# Minibinder variants against an EAL domain-containing protein

The target is an EAL domain-containing protein from the Rhizobium/Agrobacterium group.

Target sequence: MRKFIVEVTSRATVILDETKFNDELMKGFNACVQDFGTGVEALNLHARHIAERAVAGEYFDKGDFAEGYGIVRDAGIEVAVHNDVDVEILAQGVPA

Starting binder: GKVYGFENIGLILLKIVLEAKSVEEAVEDFEDFLEQNKDKKSEKNIKTITRFFLKIVYKFRLN

Computed backbone of the complex, before any changes:
Amino acid sequence: MRKFIVEVTSRATVILDETKFNDELMKGFNACVQDFGTGVEALNLHARHIAERAVAGEYFDKGDFAEGYGIVRDAGIEVAVHNDVDVEILAQGVPA
Amino acid sequence: GKVYGFENIGLILLKIVLEAKSVEEAVEDFEDFLEQNKDKKSEKNIKTITRFFLKIVYKFRLN
């Protein structure tokens, strides 16, 4: 039996339309999911969260429901997971 | 029954869970919400909304 450690790096672009992705929407997320606060500082936390969910395989097409945000189009969310993925072996196959 | 729209669905689901007298009533009210809005939802969205509802029930009723 051999153990390998491999790092896979994905990238996503997240665009938030602040006229829709506003403090009221963020209050709903905070109440139901996790308190990220409101305002401009919270946008970075939401962009990170959305990227993590999208890379993990959750759907963010315009008509999809996203947990904590509602329908993606109505929340002002656009996300694209980049096709290029970086892969690096961090530890070669060693006896476990 | 109660009538719900799609505005901030997370708060709607939270209201259903918090205002119900029991988990059973919350489930009944959630099912009514889905029925009232079934022509506006894909099967994929219904599955995701249901999963999210159950997470809210667990967090606020069974935690």

Every structure and binding effect described here is computed, not measured.

Round 1. Bottom line on K55H: much poorer predicted binding. Binder Lys55, on helix 3, lies against target Glu67 and forms a salt bridge with it. Histidine is shorter and mostly uncharged, so it probably cannot keep that pairing, though the variant cannot be placed reliably on the target. The starting design remains the incumbent.

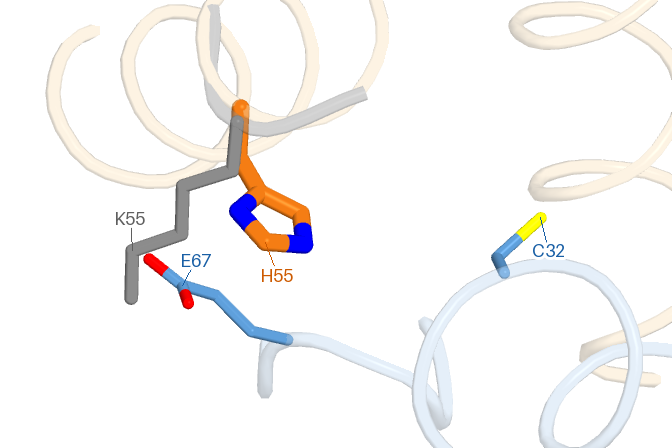
K55H with target Cys32 and Glu67, showing the old side chain in gray, the new one in orange and target residues in blue. Each close-up shows one of several predicted models, with close polar atoms joined by dashes; some don't hold up in repeat predictions, and the text doesn't count them.

Round 2. The N8K/K55R/K59I change seems to hurt predicted binding. In the incumbent, Asn8 has no steady partner, Lys55 pairs with target Glu67, and Lys59 hydrogen-bonds to the backbone of target Val33. An isoleucine side chain cannot make that bond, but with combined mutations and an uncertain pose, the cause stays open. None is kept.

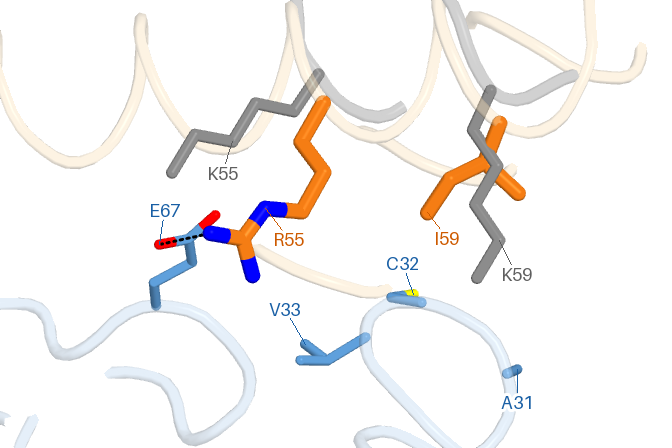
K55R and K59I with target Ala31, Cys32, Val33 and Glu67.

Round 3. The F6T/T48R variant, modelled in complex with the target, is seemingly a stronger binder. Binder Thr48 rests on target Phe65; Arg48 keeps that contact, adds a salt bridge to target Asp64 and replaces binder Lys44 against target Tyr59. Position 6 has no steady contact either way. Arginine's reach and charge are a plausible explanation, though neither mutation is tested alone. Both carry forward.

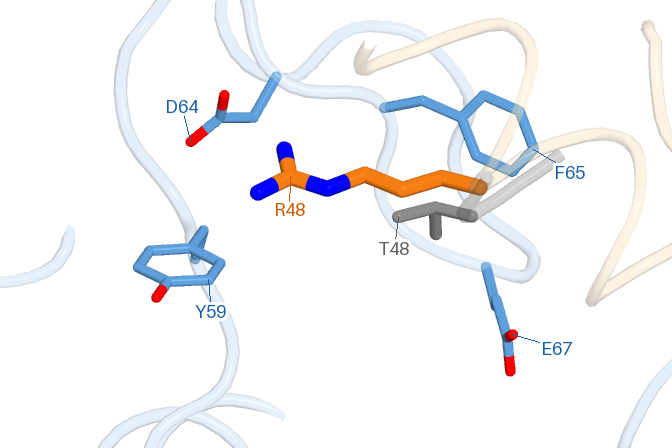
T48R with target Tyr59, Asp64, Phe65 and Glu67.

Round 4. Bottom line on V23I: predicted binding essentially unaffected. Neither valine nor isoleucine at this helix 2 position engages the target, so the extra methyl group presumably matters little. The incumbent keeps Val23.

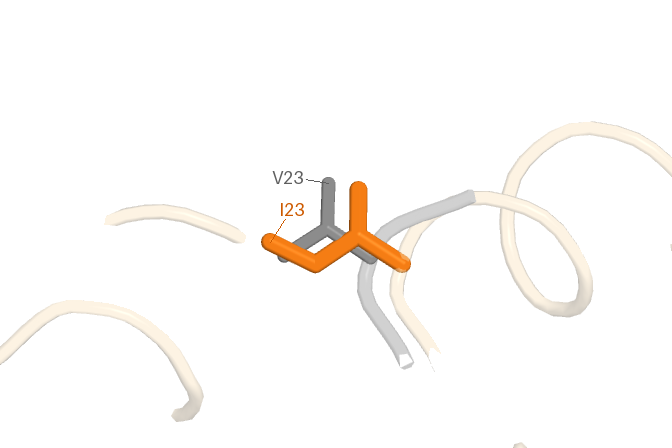
V23I, with no target residue near enough to draw.

Round 5. The K55R/K59L change seems to weaken predicted binding. It replaces the binder lysines that hold target Glu67 and the Val33 backbone, and no dependable pose emerges. Arginine preserves the charge while leucine gives up a hydrogen-bond donor, but their effects cannot be separated. Both lysines stay.

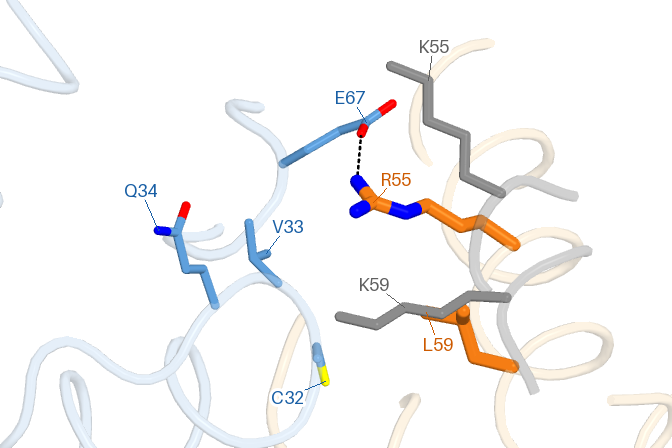
K55R and K59L with target Cys32, Val33, Gln34 and Glu67.

Round 6. Modelled with the target, the I49L variant is seemingly a weaker binder. Either side chain, on helix 3, sits against target Phe65, and binder Arg48 even gains a hydrogen bond to that residue's backbone. The contacts do not explain the loss. Ile49 stays.

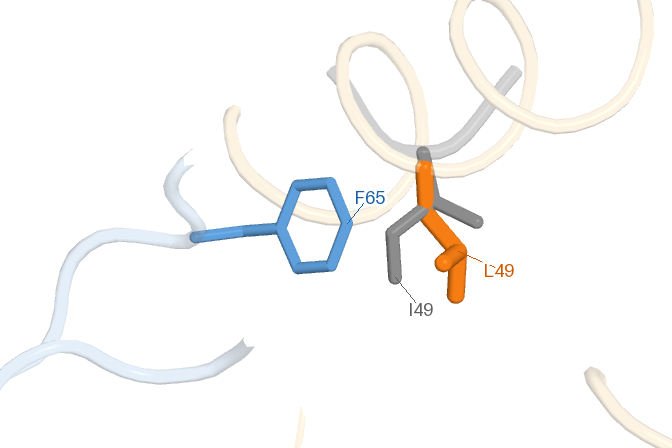
I49L with target Phe65.

Round 7. Bottom line on I56T: poorer predicted binding. Binder Ile56, on helix 3, packs against target Cys32, which the smaller, polar threonine only grazes. Binder Asn8, Ile9 and Leu11 gain contacts with target Tyr69, Ile71 and Glu24 respectively, but Lys55 loses its packing against target Glu67. The losses on helix 3 appear to matter more, and the incumbent stands.

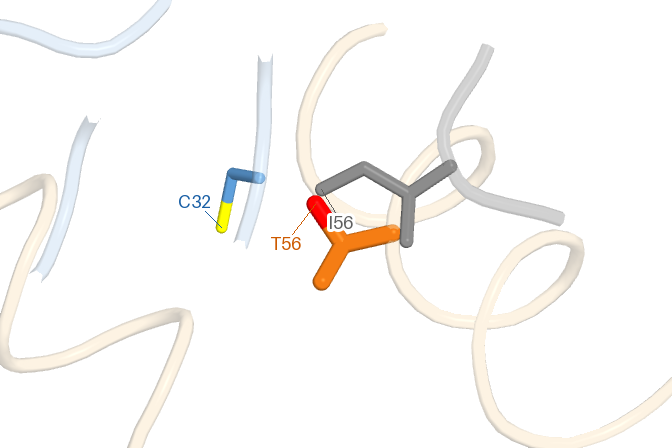
I56T with target Cys32.

Round 8. The N8G/R51E change seems to hurt in the predicted complex. Binder Asn8, in a loop, brushes target Glu24, Leu25 and Gly28, while Arg51 forms a salt bridge with target Glu67. Neither replacement holds a contact. Glutamate may be repelled by Glu67, though glycine could also loosen the loop. Both are dropped.

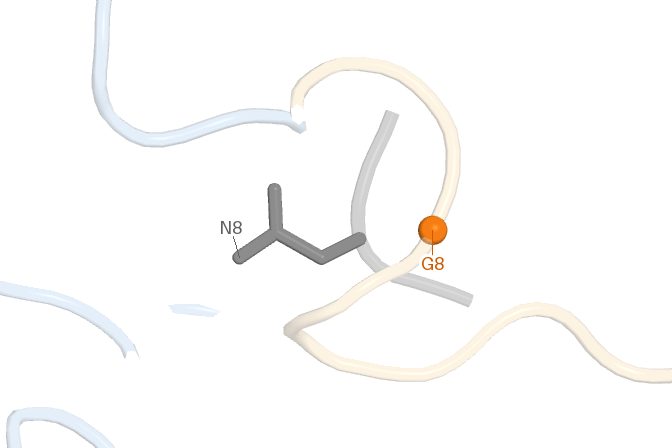
N8G, with the old binder laid onto the new pose and no target residue near enough to draw.

Round 9. The I9W variant, modelled on the target, seemingly binds more weakly. Binder Ile9, on helix 1, lies against target Phe65, and so does tryptophan. The bulky ring may fit less well, but the contacts alone give no reason. Ile9 stays.

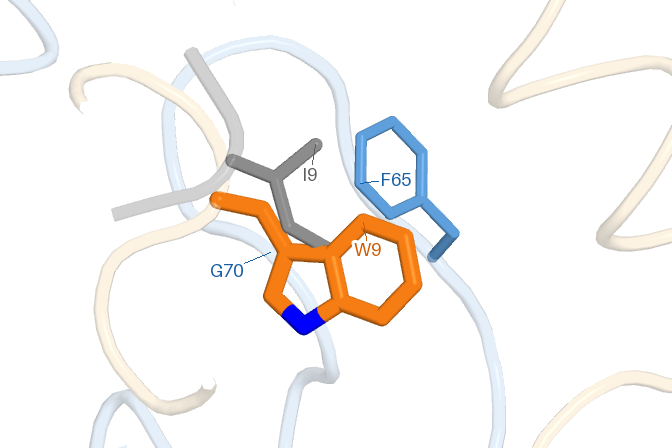
I9W with target Phe65 and Gly70.

Round 10. Bottom line on L14G/R51P: far poorer predicted binding. The binder gives up the leucine that covers target Ala31 and Cys32 and the arginine that pairs with target Glu67, and its placement becomes uncertain. Glycine and proline can also destabilize a helix from within, so either could be responsible. Neither is kept.

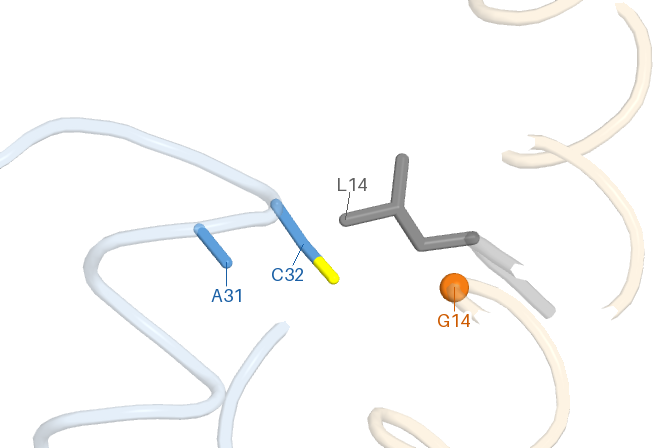
L14G with target Ala31 and Cys32, the variant laid onto the earlier design's pose.

Round 11. The L11A/V23L/N37H change seems to reduce predicted binding. Binder Leu11 reaches target Gly28, whereas alanine makes no steady contact. Positions 23 and 37, on helix 2, have no steady target partner before or after. Lost cover over the glycine is a likely cause, though it is not isolated. The incumbent stands.

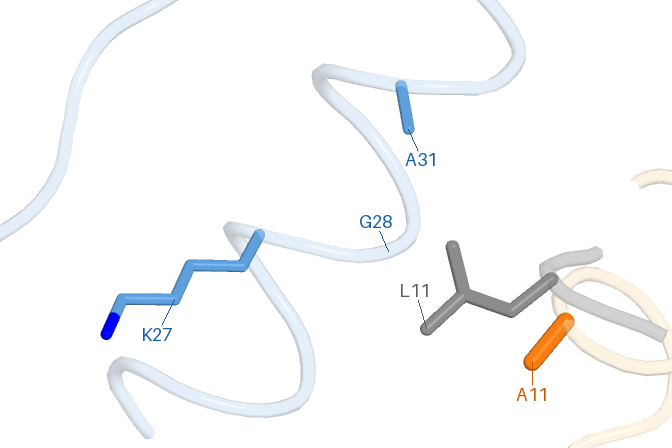
L11A with target Lys27, Gly28 and Ala31.

Round 12. The G10P/L14H/F52W variant, modelled in the complex, is seemingly a stronger binder. Where binder Gly10 only skims target Cys32, Pro10 nestles against target Gly28, Gly68, Tyr69 and Gly70. Its ring may suit this glycine-rich surface, and proline is often tolerated near a helix's start. His14 keeps leucine's contacts, while Trp52 keeps phenylalanine's except target Val33. Around target Cys32, binder Lys59 gains a backbone hydrogen bond and Phe60 packs in place of Ile56; Lys55 stops packing against target Glu67. All three mutations carry forward, their separate contributions unresolved.

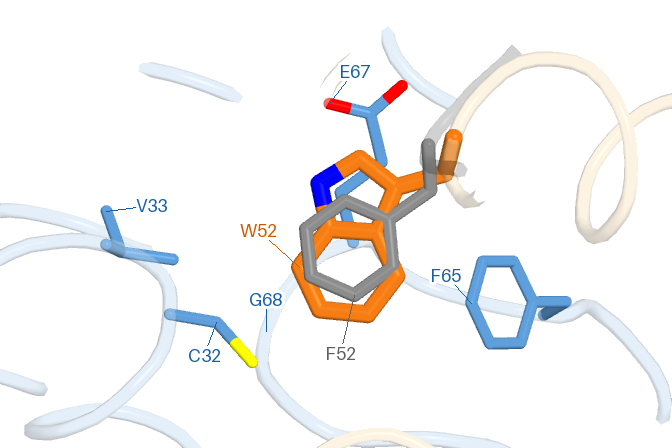
F52W with target Cys32, Val33, Phe65, Glu67 and Gly68.

Round 13. Bottom line on K59M: much poorer predicted binding. Binder Lys59 hydrogen-bonds to the backbone of target Cys32 and Val33. Methionine hardly reaches Cys32, and binder Phe60 loses its contact there too. Since methionine is similar in size, the charged amino group is probably what this backbone needs. Lys59 stays.

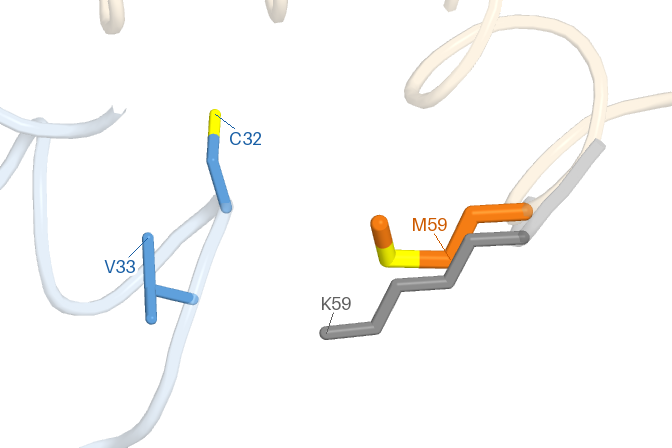
K59M with target Cys32 and Val33.

Round 14. The H14L reversion seems to hurt predicted binding. Binder His14 touches target Ala31 and Cys32, while leucine now meets only Cys32. Arg48 and Trp52 gain some packing, but Pro10 loses target Gly28, Lys59 its bond to target Val33, and Phe60 target Cys32. Histidine may help seat the binder against this target helix, and it is retained.

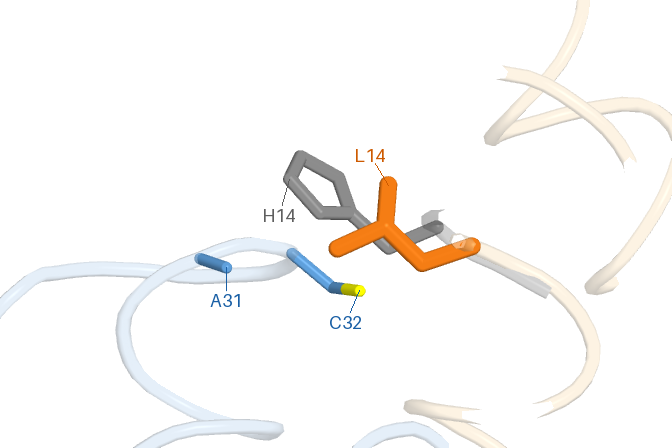
H14L with target Ala31 and Cys32.

Round 15. Modelled with the target, the W52F variant is seemingly a stronger binder. Binder Phe52 regains target Val33 while keeping Cys32, Phe65, Glu67 and Gly68. Binder Arg48, Lys55 and Ile56 also recover packing, although Phe60 loses it. The smaller ring probably lets helix 3 settle better, suggesting that round 12 gained despite its tryptophan. This variant becomes the incumbent.

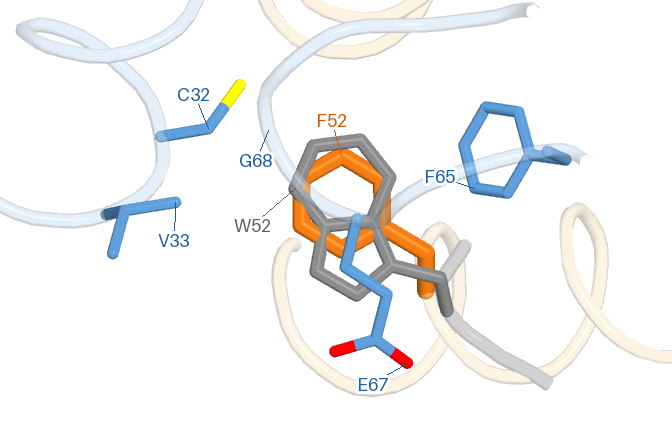
W52F with target Cys32, Val33, Phe65, Glu67 and Gly68.

Round 16. Bottom line on L11F/F52V/K55L: far poorer predicted binding. The mutations put more bulk where binder Leu11 meets target Gly28, remove the central Phe52 ring and take away a charge facing target Glu67. Any could contribute, and there is no trustworthy pose to tell them apart. All are dropped.

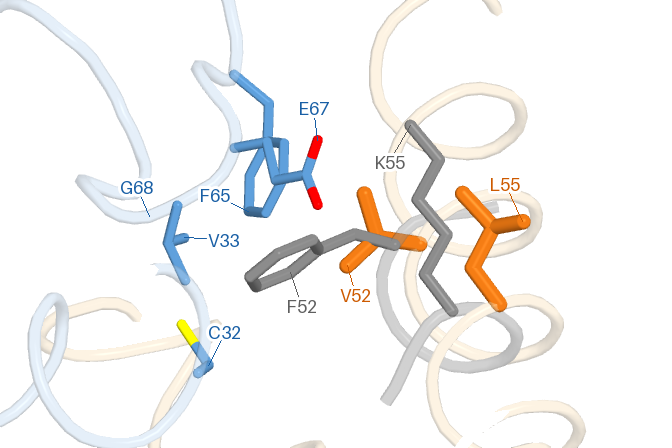
F52V and K55L with target Cys32, Val33, Phe65, Glu67 and Gly68.

Round 17. The N8Y change seems to hurt predicted binding badly. In the incumbent, Asn8 hydrogen-bonds to the backbone of target Glu24. Tyrosine instead bonds to the backbone of target Lys20 and leans on Leu25. These contacts apparently do not compensate, perhaps because the large ring suits the loop poorly. Asn8 stays.

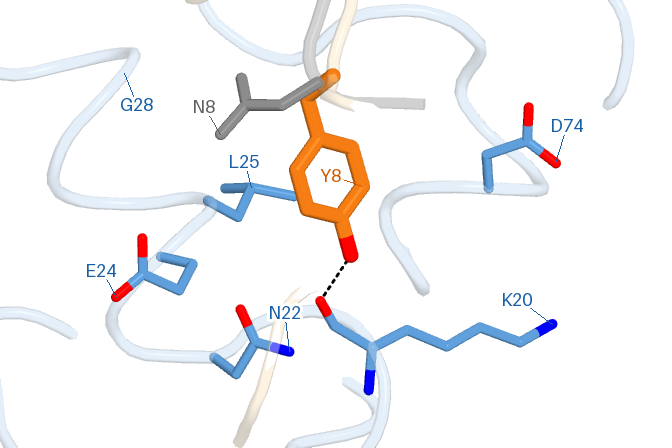
N8Y with target Lys20, Asn22, Glu24, Leu25, Gly28 and Asp74.

Round 18. The K41L variant, modelled in complex with the target, seemingly binds more strongly. Neither lysine nor leucine at this binder loop position has a steady target partner, so the contacts leave the gain unexplained. Leu41 is kept.

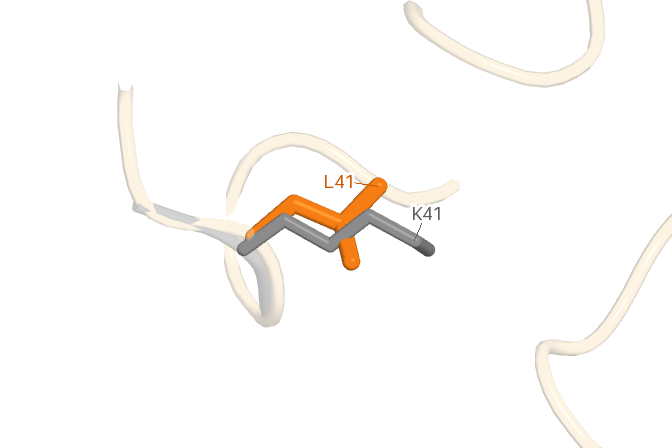
K41L, with no target residue near enough to draw.

The best design overall is the round 18 variant, F6T/G10P/L14H/K41L/T48R relative to the start. It is predicted to bind far better than the starting design, and its interface is modelled with confidence.

Final binder: GKVYGTENIPLILHKIVLEAKSVEEAVEDFEDFLEQNKDKLSEKNIKRITRFFLKIVYKFRLN

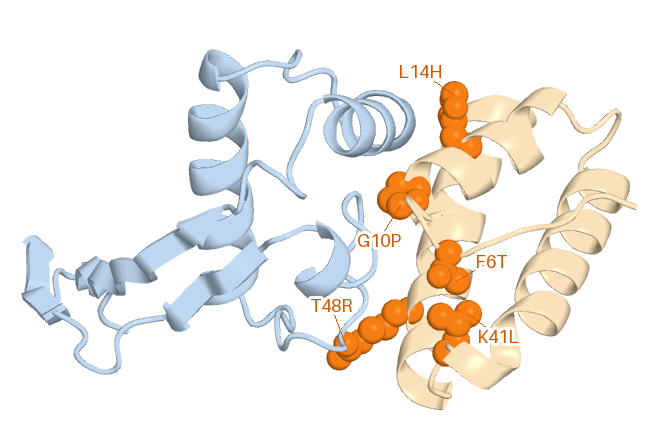
The final complex, with the target in pale blue, the binder in pale orange and side chains that differ from the start as orange spheres.

The predictions favor a binder that covers target Cys32 and Phe65 with closely fitting nonpolar side chains. Binder Phe52 spans both and does better than tryptophan. Around it, isoleucine is preferred to tryptophan at binder position 9, leucine at 49 and threonine at 56. On helix 1, the favored set is Pro10 against the target's glycine-rich surface, Leu11 over target Gly28 and His14 against target Ala31 and Cys32.

Around this core, the predictions favor positive charges and hydrogen-bond donors. Binder Lys44 and Arg48 pair with target Asp64, and binder Arg51 and Lys55 with target Glu67. Binder Lys59 holds the target backbone at Cys32 and Val33, Asn45 at Gly63 and Phe65, and Asn8 at Glu24. Leu41 is also favored, for no evident reason at the interface. The clearest things to avoid, each very costly alone in the predictions, are histidine at 55, methionine at 59 and tyrosine at 8. Shrinking binder residues 11, 14 or 52, or replacing Arg51, also looks unfavorable, though that evidence comes only from combined mutations.